Minibinder substitutions against an NAD-dependent epimerase/dehydratase domain-containing protein

Target sequence: MTVTRTLRRPRILIVGCGDVGLRCVERLRGRARVFALTSQPSRRATLRDAGTLPLVGDLDVRGSLARLAGLAPVVLHLAPPQKAGDDDRRTQALIAALTARRRAPSRPSTGYGAIGRLRSTTTPGSLPPPAIHGGAATGPSRHALSTRPDARAASRRKASAIVPERAFAPACRLPARLRIVYASTTGVYGDCGGARIDETRVVQPATPRARRRVAAERRLRRATARGALAATIARIPGIYAADRLPLARLAKGTPALAQADDVYTSHIHADDLAAILVRLATHGRPSRVIHASDDSELKMGAYFDRVADAFGIARAPRVSRADAERQIDPMLLSFMRESRRLSNRRLKRELRVRLRYPTVDDFLRTLPPRA

Starting binder: MDILEKLKEKVEDLEKNGDSMEMFKEYHKEMKKLLKENGAKLSKEEKKEAKDLFDKFDYLFEKWANRFFGLGES

Here is the predicted structure of the unmutated complex.
């Protein structure tokens, strides 16, 4: 008998298994049976070699998703929305496929009774969830800290109590309802004028892409409120890794803004993001929103300077915003307007996540001297 | 050639080959020119399709730009 019997490992489905998804697969190795949905049959070999059970299906083709019903009790929804419009039809299709009931054949003794044909053993949304879903529209303060995670402890559990490393240990029971972790974006907030914000901040999407993300979040929160599933939302800032640094931009010498005109950007290393998503799969609360963000409060030009110095590349020249409007294409400049700083207090206190790379500097120090 | 087909061809080319600010800028300029010169002739349905093609342009550009800034999305 093996130490880790595969018959007892929980099933997990990854929808949109790209770079971050593959990092999640690596963290789940030996701890879960991972299915990966792909719309491209040619990706099956890569996904299988990574240790997944690949499934071919396309979020844009509802009929291709029939195999998802009942497949796994936990889903990482990492797929982007469709490329057009303000809605997210892909998340709508995914919810429908995941919550679809398989119809048992009617038995002759019940075939003419309306009960056998009109009844299902489980009706999504038939039980309104308890006050789990506070509804973002009703006020951010309601969602909060109502976490008294272990009221039966004789005393408040101290913050230093360490959750066991194996978030998907075989001893973990499958959740009562389907759990889904959604990879959303901090772009849903729009510009915050550099304010420090937490997850109670009201969304103000300024672009179609951000509106599609808000649409996805709303669909998942509504499905959670109806009891059809239990969704947790990760709002993710800029993802970086060794191969996701702005090296081409630095090599081209594209200007950054002078510090006084510059914007705050938030970051997360791709490996820390994968760890957070896996953590949320077992510890995320229904309808909860979590900033998947590191500790840094860098302005964009300061981020570029850190990377430039680490790679021995010239720092970007700095220009005023007025000069940038004449020197930088307006489409690029639009990426230099939204300014916000993200609190990760909820990530650290509720999820007890320890970041491997608390800041970009911590990651850059691990790189070898220039090759 | 139909304006919608021309717009679609540019978006498809960007999806396959879009890897520079110069290409996105030139194609955006060309797409806007096509719409300005022909937009009044479009039916309600054709205007919606044209809007969807500009949404796809924005998606492709945002994907490239996020990588260019080192701020990738999942």
């Amino acid at each position: 008998m093996t130490v880790t019997r595969t018959l007892r490992r929980p099933r997990i489905l990854i929808v949109g298994c790209g770079d971050v998804g593959l990092r999640c697969v690596e963290r789940l190795r030996g701890r879960a049976r991972v299915f990966a949905l792909t719309s491209q049959p040619s990706r099956r070999a890569t996904l299988r070699d990574a240790g997944t059970l690949p499934l071919v299906g396309d979020l844009d083709v509802r009929g291709s998703l029939a195999r998802l019903a009942g497949l796994a009790p936990v889903v990482l929804h990492l797929a982007p929305p469709q490329k057009a419009g303000d809605d997210d039809r892909r998340t709508q299709a995914l919810i429908a496929a995941l919550t679809a009931r398989r119809r048992a054949p009617s038995r002759p003794s019940t075939g003419y009774g309306a009960i056998g044909r009109l009844r299902s053993t489980t009706t999504p949304g038939s039980l309104p969830p308890p006050a789990i879903h506070g509804g973002a529209a009703t006020g951010p303060s309601r969602h909060a800290l109502s976490t008294r995670p272990d009221a039966r402890a004789a005393s408040r559990r101290k913050a230093s109590a360490i959750v066991p490393e194996r978030a998907f240990a075989p001893a973990c029971r499958l959740p009562a309802r389907l759990r889904i972790v959604y990879a959303s974006t901090t772009g849903v907030y729009g510009d915050c004028g550099g304010a420090r914000i937490d997850e109670t901040r009201v969304v103000q999407p300024a672009t179609p892409r951000a509106r599609r993300r808000v649409a996805a979040e709303r669909r998942l929160r509504r499905a959670t409120a109806r009891g059809a599933l239990a969704a947790t939302i990760a709002r993710i800032p800029g993802i970086y890794a060794a191969d996701r640094l702005p090296l081409a931009r630095l090599a081209k010498g594209t200007p950054a803004l002078a510090q006084a005109d510059d914007v705050y950007t938030s970051h997360i290393h791709a490996d820390d993001l994968a760890a957070i998503l896996v953590r949320l799969a077992t510890h995320g609360r229904p309808s909860r929103v979590i900033h998947a963000s590191d500790d840094s409060e860098l302005k964009m030009g300061a981020y570029f300077d850190r990377v430039a110095d680490a790679f021995g590349i010239a720092r970007a020249p700095r220009v005023s915003r007025a000069d940038a409007e004449r020197q930088i294409d307006p489409m690029l400049l639009s990426f230099m307007r939204e300014s916000r700083r993200l609190s990760n207090r909820r990530l650290k206190r509720e999820l007890r996540v320890r970041l491997r790379y608390p800041t970009v500097d911590d990651f850059l120090r691990t790189l070898p001297p220039r090759a | 050639m139909d304006i919608l087909e021309k717009l679609k061809e540019k978006v498809e080319d960007l999806e396959k080959n879009g890897d520079s600010m110069e290409m996105f800028k030139e194609y955006h300029k060309e797409m806007k020119k096509l719409l300005k010169e022909n937009g009044a002739k479009l039916s309600k349905e054709e205007k919606k399709e044209a809007k969807d093609l500009f949404d796809k342009f924005d998606y492709l550009f945002e994907k490239w730009a996020n990588r260019f800034f080192g701020l990738g999305e999942s």

All structures and effects described here are computed, with each predicted complex judged at its binding interface, and none is measured.

Round 1 makes the binder substitutions E62W, F69E and L71M, and predicted affinity is much lower. Phe69, in the third helix, originally sits among the target's Arg249, Met300, Phe304, Leu332, Phe335 and Met336. The binder now adopts a different pose, with Glu69 forming salt bridges to target Arg209 and Arg340. Trp62 moves from the target's Arg209 and Phe335 to its Lys83, and Met71 leaves target Gly238. The starting design remains the baseline.

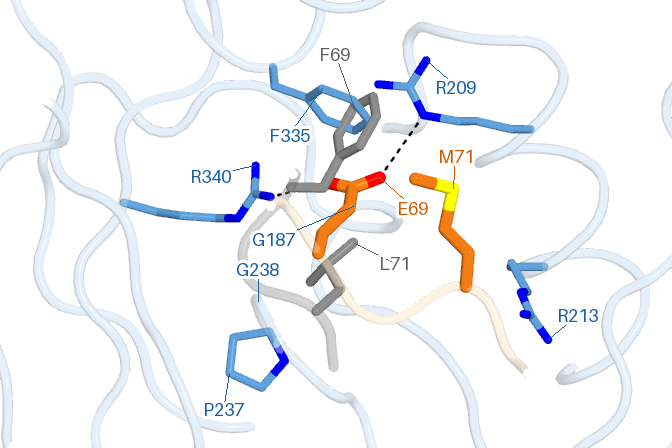
F69E and L71M near target Arg209, Arg213, Phe335 and Arg340, with the old binder laid onto the new pose, old side chains gray, new ones orange and target residues blue. Dashes in these pictures mark polar contacts in a single prediction; the description keeps to bonds found in a majority of the models.

Round 2 combines E22L, F57D and E73Y, which rank far worse, with no reliable placement of the binder. In the baseline, Glu22 and Glu73 pair with target Lys252 and Arg209, and Phe57 rests against target Met331. Removing both salt bridges while putting a charge beside a methionine could explain the result.

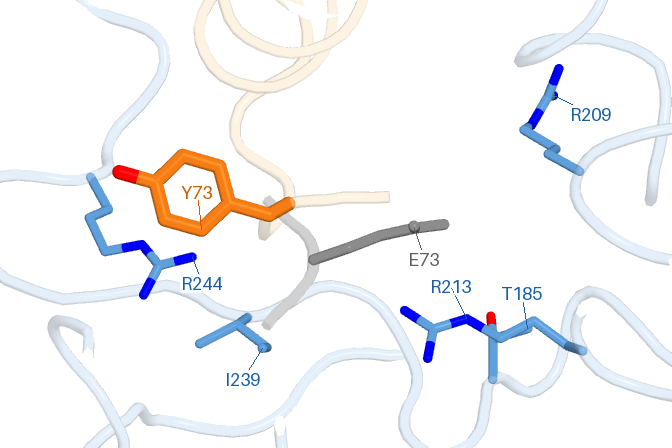
E73Y with target Thr185, Arg209, Arg213, Ile239 and Arg244.

With D52N, A65G and F69V in round 3, the design is a much poorer predicted binder. Its position is too uncertain to show new contacts. Asp52 originally touches target Ala84, and Ala65 touches target Phe335. Glycine and valine both favor helices less than the residues they replace, so the third helix may be less well supported.

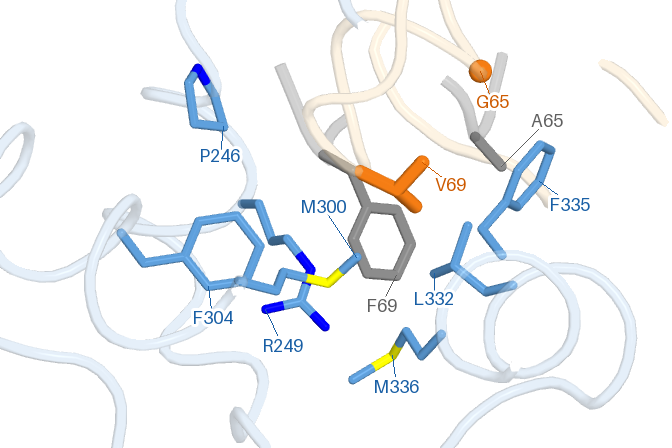
F69V and A65G with target Arg249, Met300, Phe304, Leu332 and Phe335.

In round 4, E22D, K25I and F68L are predicted to be severely damaging. The complex has no dependable pose. The substitutions shorten the acid that reaches target Lys252, remove the salt bridge to target Asp329, and take away the ring lying against the target's Arg249, Lys252 and Leu332. Their separate effects are unknown.

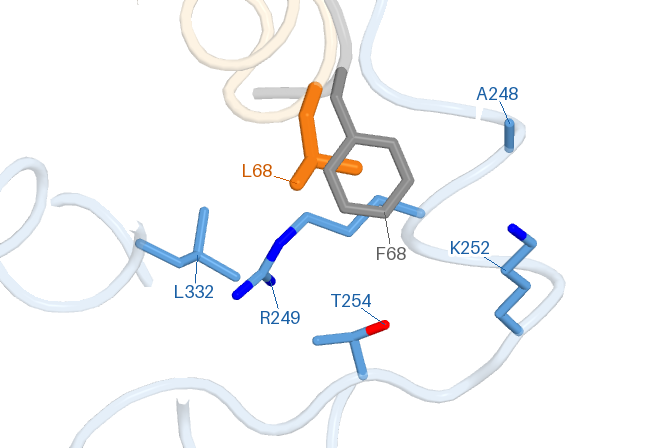
F68L with target Ala248, Arg249, Lys252, Thr254 and Leu332.

Round 5 introduces D55L and A65L, and the modelled interface deteriorates sharply. Asp55 had hydrogen-bonded to the backbone of target Gly85, which a leucine side chain cannot do, and Leu55 finds no consistent partner. Leu65 only grazes target Leu332, whereas the alanine sat against Phe335. The pose shifts, breaking the salt bridges from binder Glu15 and Glu22, though binder Asp19 picks up target Lys252. The lost hydrogen bond and the added bulk are both plausible causes.

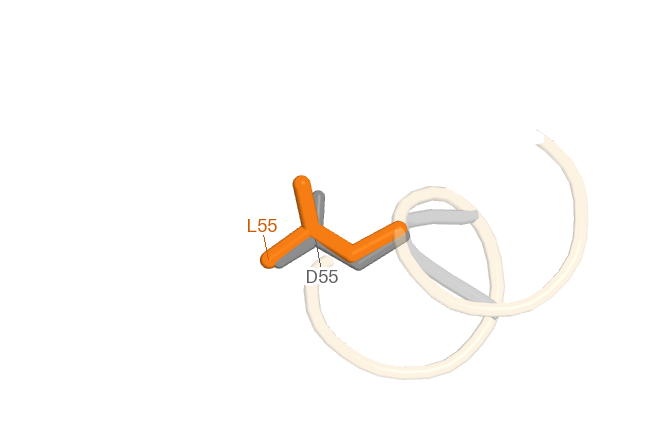
D55L, with the old binder laid onto the new pose and no target residue near enough to draw.

Round 6 brings K56A, G72Y and S74I, and predicted affinity is higher. In the binder's tail, Tyr72 keeps the glycine's backbone hydrogen bond to target Ile239 and adds side-chain contact with Ile239 and Arg244. Ile74 settles against target Val20, Leu78 and Ala183, a nonpolar patch where serine made only faint contact. In the third helix, Ala56 still touches target Lys83 without placing a like charge beside it. Burying more nonpolar surface probably helps, although the three effects cannot be separated. This design becomes the baseline.

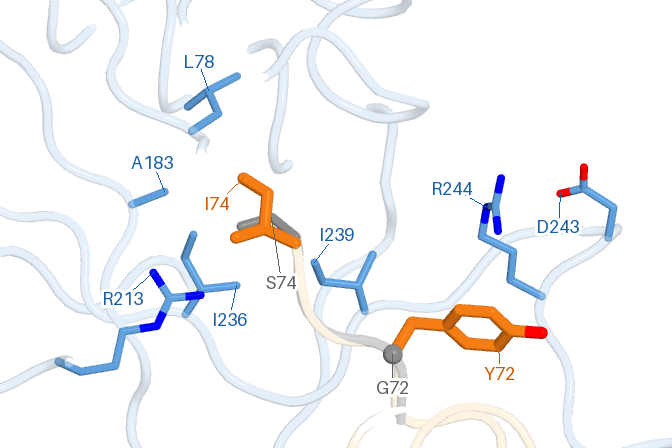
S74I and G72Y with target Leu78, Ala183, Ile236, Ile239 and Arg244.

E15Q and Y72L, in round 7, rank worse than that baseline. In the first helix, Gln15 offers target Lys83 a hydrogen bond in place of a salt bridge. Leu72 retains the backbone bond and touches target Asp19, Ile239 and Arg244, but binder Gly70 and Leu71 lose their hold on target Tyr303. The aromatic ring may seat the neighboring tail residues better, or the lost charge may matter.

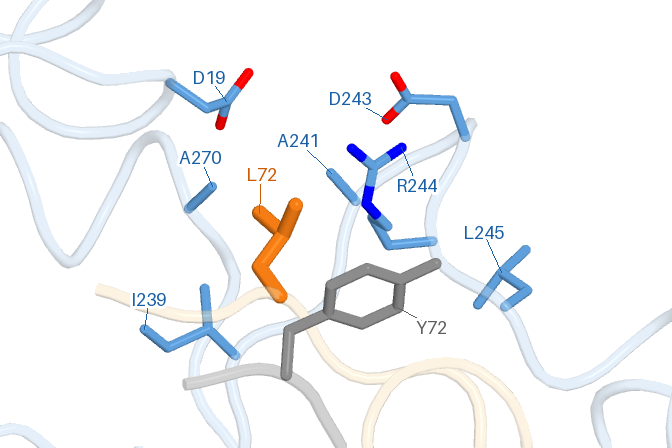
Y72L with target Asp19, Ile239, Asp243 and Arg244.

Round 8 tests A56I and E73S, which are predicted to be tolerated, ranking about level with the baseline. Ile56 touches target Lys83 as alanine did. Ser73 replaces the salt bridge to target Arg209 with a hydrogen bond, and the backbone of binder Ile74 gains bonds to the target's Arg209 and Arg213, perhaps compensating. Neither substitution is kept.

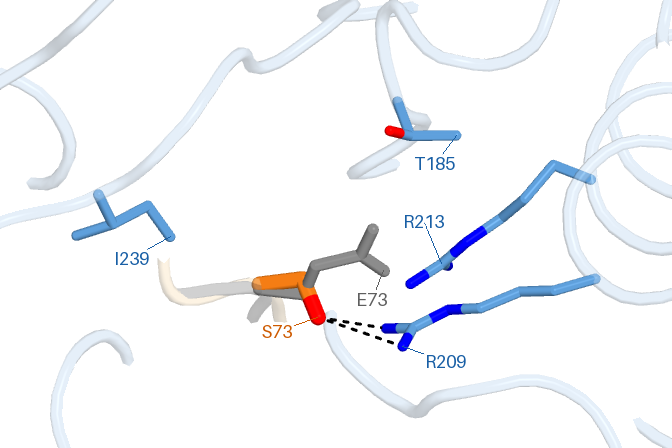
E73S with target Thr185, Arg209, Arg213 and Ile239.

After F61V and L71V in round 9, predicted affinity is lower. Phe61, in the third helix, spans target Met331, Leu332 and Phe335, while valine reaches only Met331. Leu71 lies against target Gly238, Thr265 and Tyr303, while valine just brushes Gly238. Binder His28 and Phe57 also lose Met331, and Gly70 loses its bond to Tyr303. Both sites appear to need more reach than valine has.

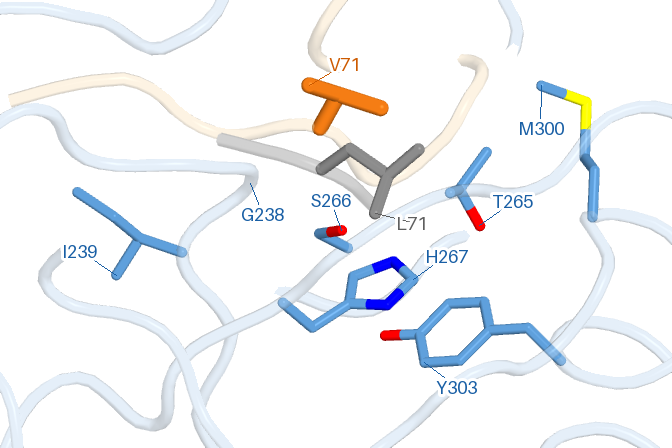
L71V with target Gly238, Thr265, His267 and Tyr303.

Round 10 applies E15W, M21E and A65M, giving a far poorer predicted binder. Trp15 has no lasting contact to replace the salt bridge with target Lys83. In the second helix, Glu21 pairs with target Lys252 but puts a negative charge near Asp329, which the methionine lay against. Met65 touches target Met331, Leu332 and Phe335, yet binder residues 52, 55 and 56 come away from the target's Lys83–Gly85 loop. As in round 5, a larger residue at 65 accompanies lost contact with that loop, suggesting that it displaces the helix.

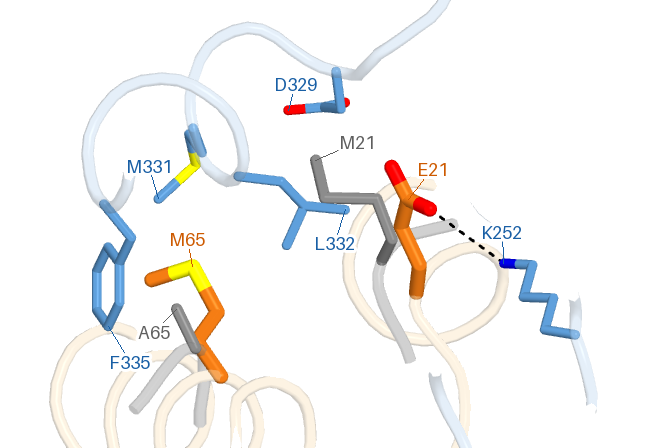
M21E and A65M with target Lys252, Asp329, Met331, Leu332 and Phe335.

The modelled interface deteriorates with Y59Q and L71V in round 11. In the third helix, Gln59 keeps the tyrosine's contact with target Lys83 and trades contact with Arg209 for a hydrogen bond to Arg212. Val71 again touches only target Gly238, leaving Thr265 and Tyr303. The repeat points to leucine as the better fit, though valine is never tested alone.

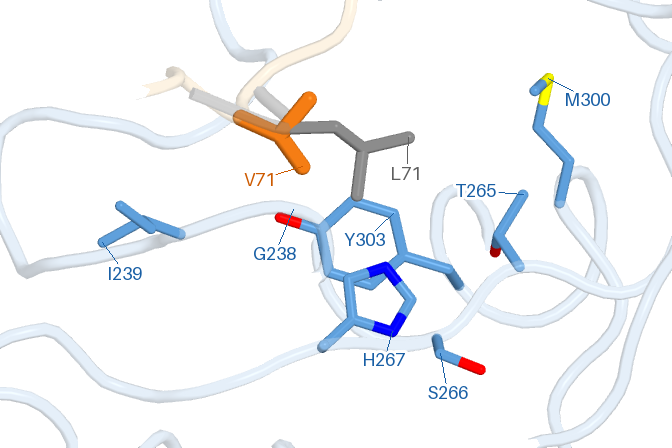
L71V with target Gly238, Ile239, Thr265 and Tyr303.

Round 12 pairs K25S with F69N, and the modelled interface improves. In the second helix, Ser25 hydrogen-bonds to target Asp329 where lysine made a salt bridge. Asn69 gives up the phenylalanine's broad hydrophobic contact for a hydrogen bond to target Arg249, and binder Met21 and Trp64 lose touch with target Leu332. These contacts do not readily explain the gain. They do suggest that the loss of Phe69 was not in itself the trouble in rounds 1 and 3. Both substitutions join the baseline.

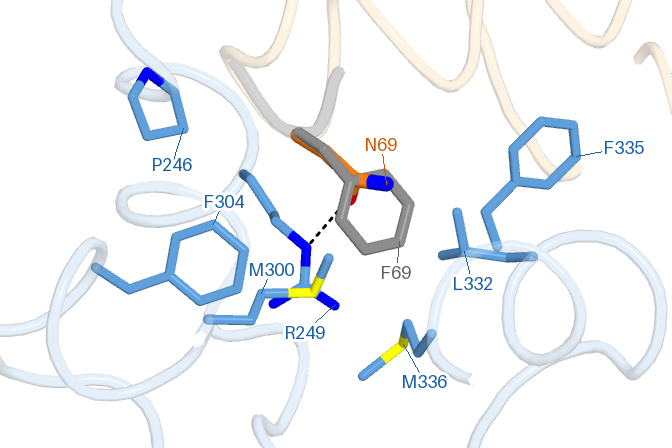
F69N with target Arg249, Met300, Phe304, Leu332 and Phe335.

In round 13, E62M and Y72S make a poorer predicted binder. Met62 still meets target Arg209 and Phe335 but cannot form the salt bridge that Glu62 makes with Arg209 in this baseline. Ser72 preserves the backbone bond to target Ile239 without the ring's contact with Ile239 and Arg244. Binder Arg67 also ends up near Arg244, a like charge. Either the lost acid or the lost ring could be responsible.

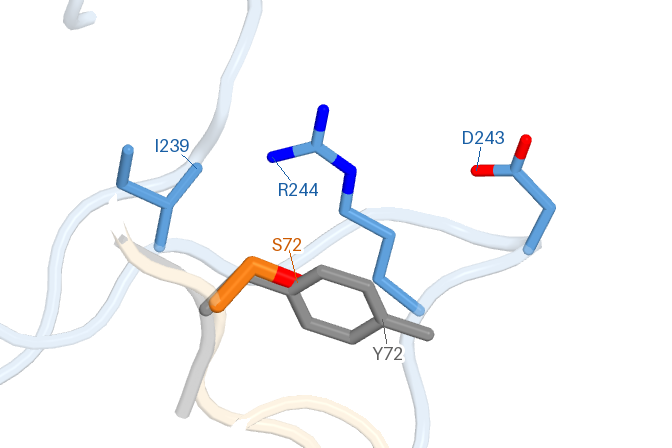
Y72S with target Ile239, Asp243 and Arg244.

Round 14 combines E62M, F68W and E73S, and the design ranks worse. Met62 again forfeits the salt bridge to target Arg209. Trp68 keeps target Arg249 and Leu332 but exchanges Thr254 for Ala248 and Lys252. Glu73 makes only slight contact in this baseline, as does Ser73, and serine was part of the neutral round 8. Positions 62 and 68 are therefore the likelier causes.

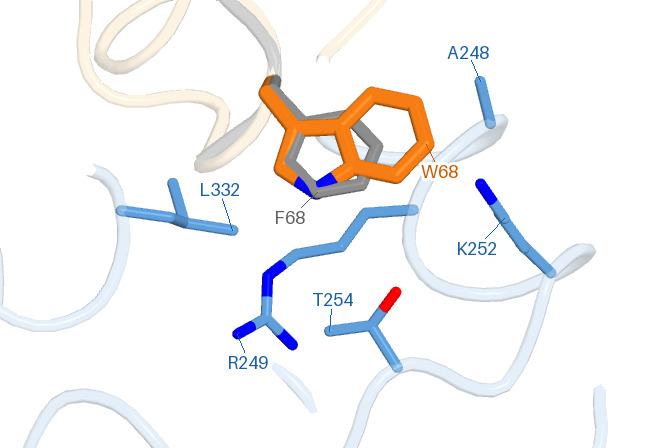
F68W with target Ala248, Arg249, Lys252, Thr254 and Leu332.

Y59K and L71Y, in round 15, are predicted to be highly damaging. No trustworthy pose emerges, so any explanation is tentative. Lys59 would bring a positive charge to where tyrosine lay against target Lys83, and Tyr71 may be too large for the space leucine fills between target Gly238, Thr265 and Tyr303.

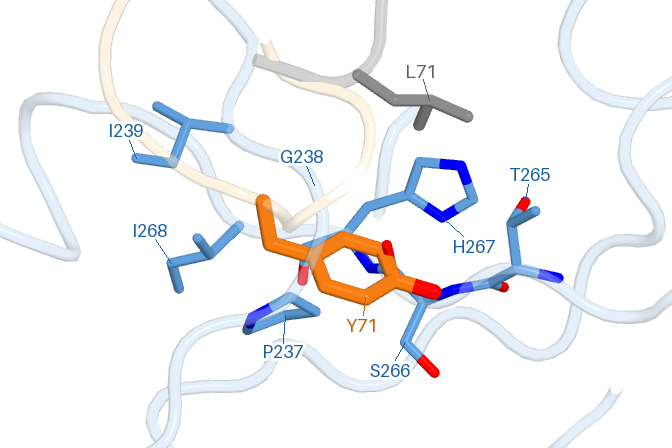
L71Y, with the variant laid onto the earlier design's pose, near target Gly238, Thr265 and His267.

Round 16 makes F68M and E73Y, and predicted affinity is far lower. Met68 touches target Ala248 and Arg249 but loses the ring's contacts with Thr254 and Leu332. Tyr73 lies against target Pro237 and Gly238, and binder Leu71 loses target Thr265. A flexible side chain may fill the site at 68 less well, and a ring at 73 may disturb the tail.

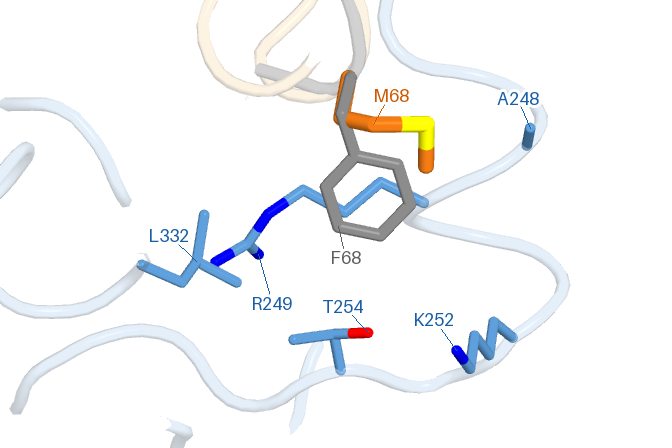
F68M with target Ala248, Arg249, Lys252, Thr254 and Leu332.

The best design is the one from round 12, carrying K25S, K56A, F69N, G72Y and S74I. It ranks far better than the start, and its interface is predicted with confidence.

Final binder: MDILEKLKEKVEDLEKNGDSMEMFSEYHKEMKKLLKENGAKLSKEEKKEAKDLFDAFDYLFEKWANRFNGLYEI

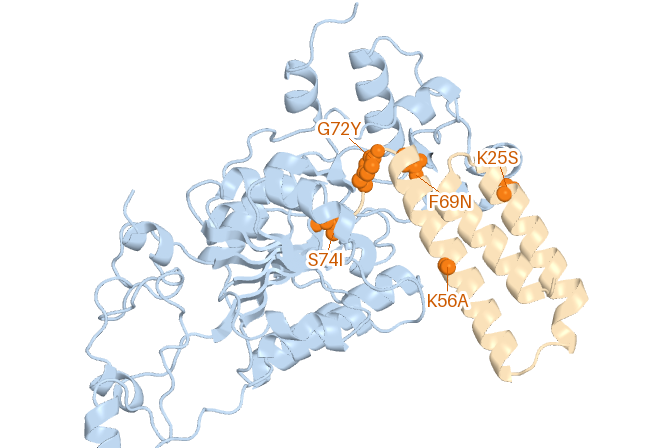
The whole final complex, with the target pale blue, the binder pale orange and side chains that differ from the start as orange spheres.

Because substitutions always come in groups, preferences at single positions are inferences. The predictions favor a binder that covers the target's Met331, Leu332 and Phe335 with Met21, Phe57, Phe61 and a small Ala65, and sets Phe68 against target Arg249, Thr254 and Leu332. In the tail, they favor a medium-sized hydrophobic Leu71 at target Thr265 and Tyr303, an aromatic Tyr72 at Ile239 and Arg244, and a nonpolar Ile74 at Val20, Leu78 and Ala183. Backbone hydrogen bonds from binder positions 70 and 72 help locate this segment.

Around these contacts, the favored design pairs Glu15, Glu22 and Glu62 with target Lys83, Lys252 and Arg209, and keeps Asp55 and Tyr59 at the target's Lys83–Gly85 loop. Neutral polar residues can serve at binder positions 25 and 69, and there appears to be room for alanine or isoleucine at 56 and serine at 73. The predictions argue against removing the paired acids, shrinking Phe61, replacing Ala65, Phe68, Leu71 or Tyr72, adding a ring at 73, and placing like charges beside the target's Lys83 or Asp329.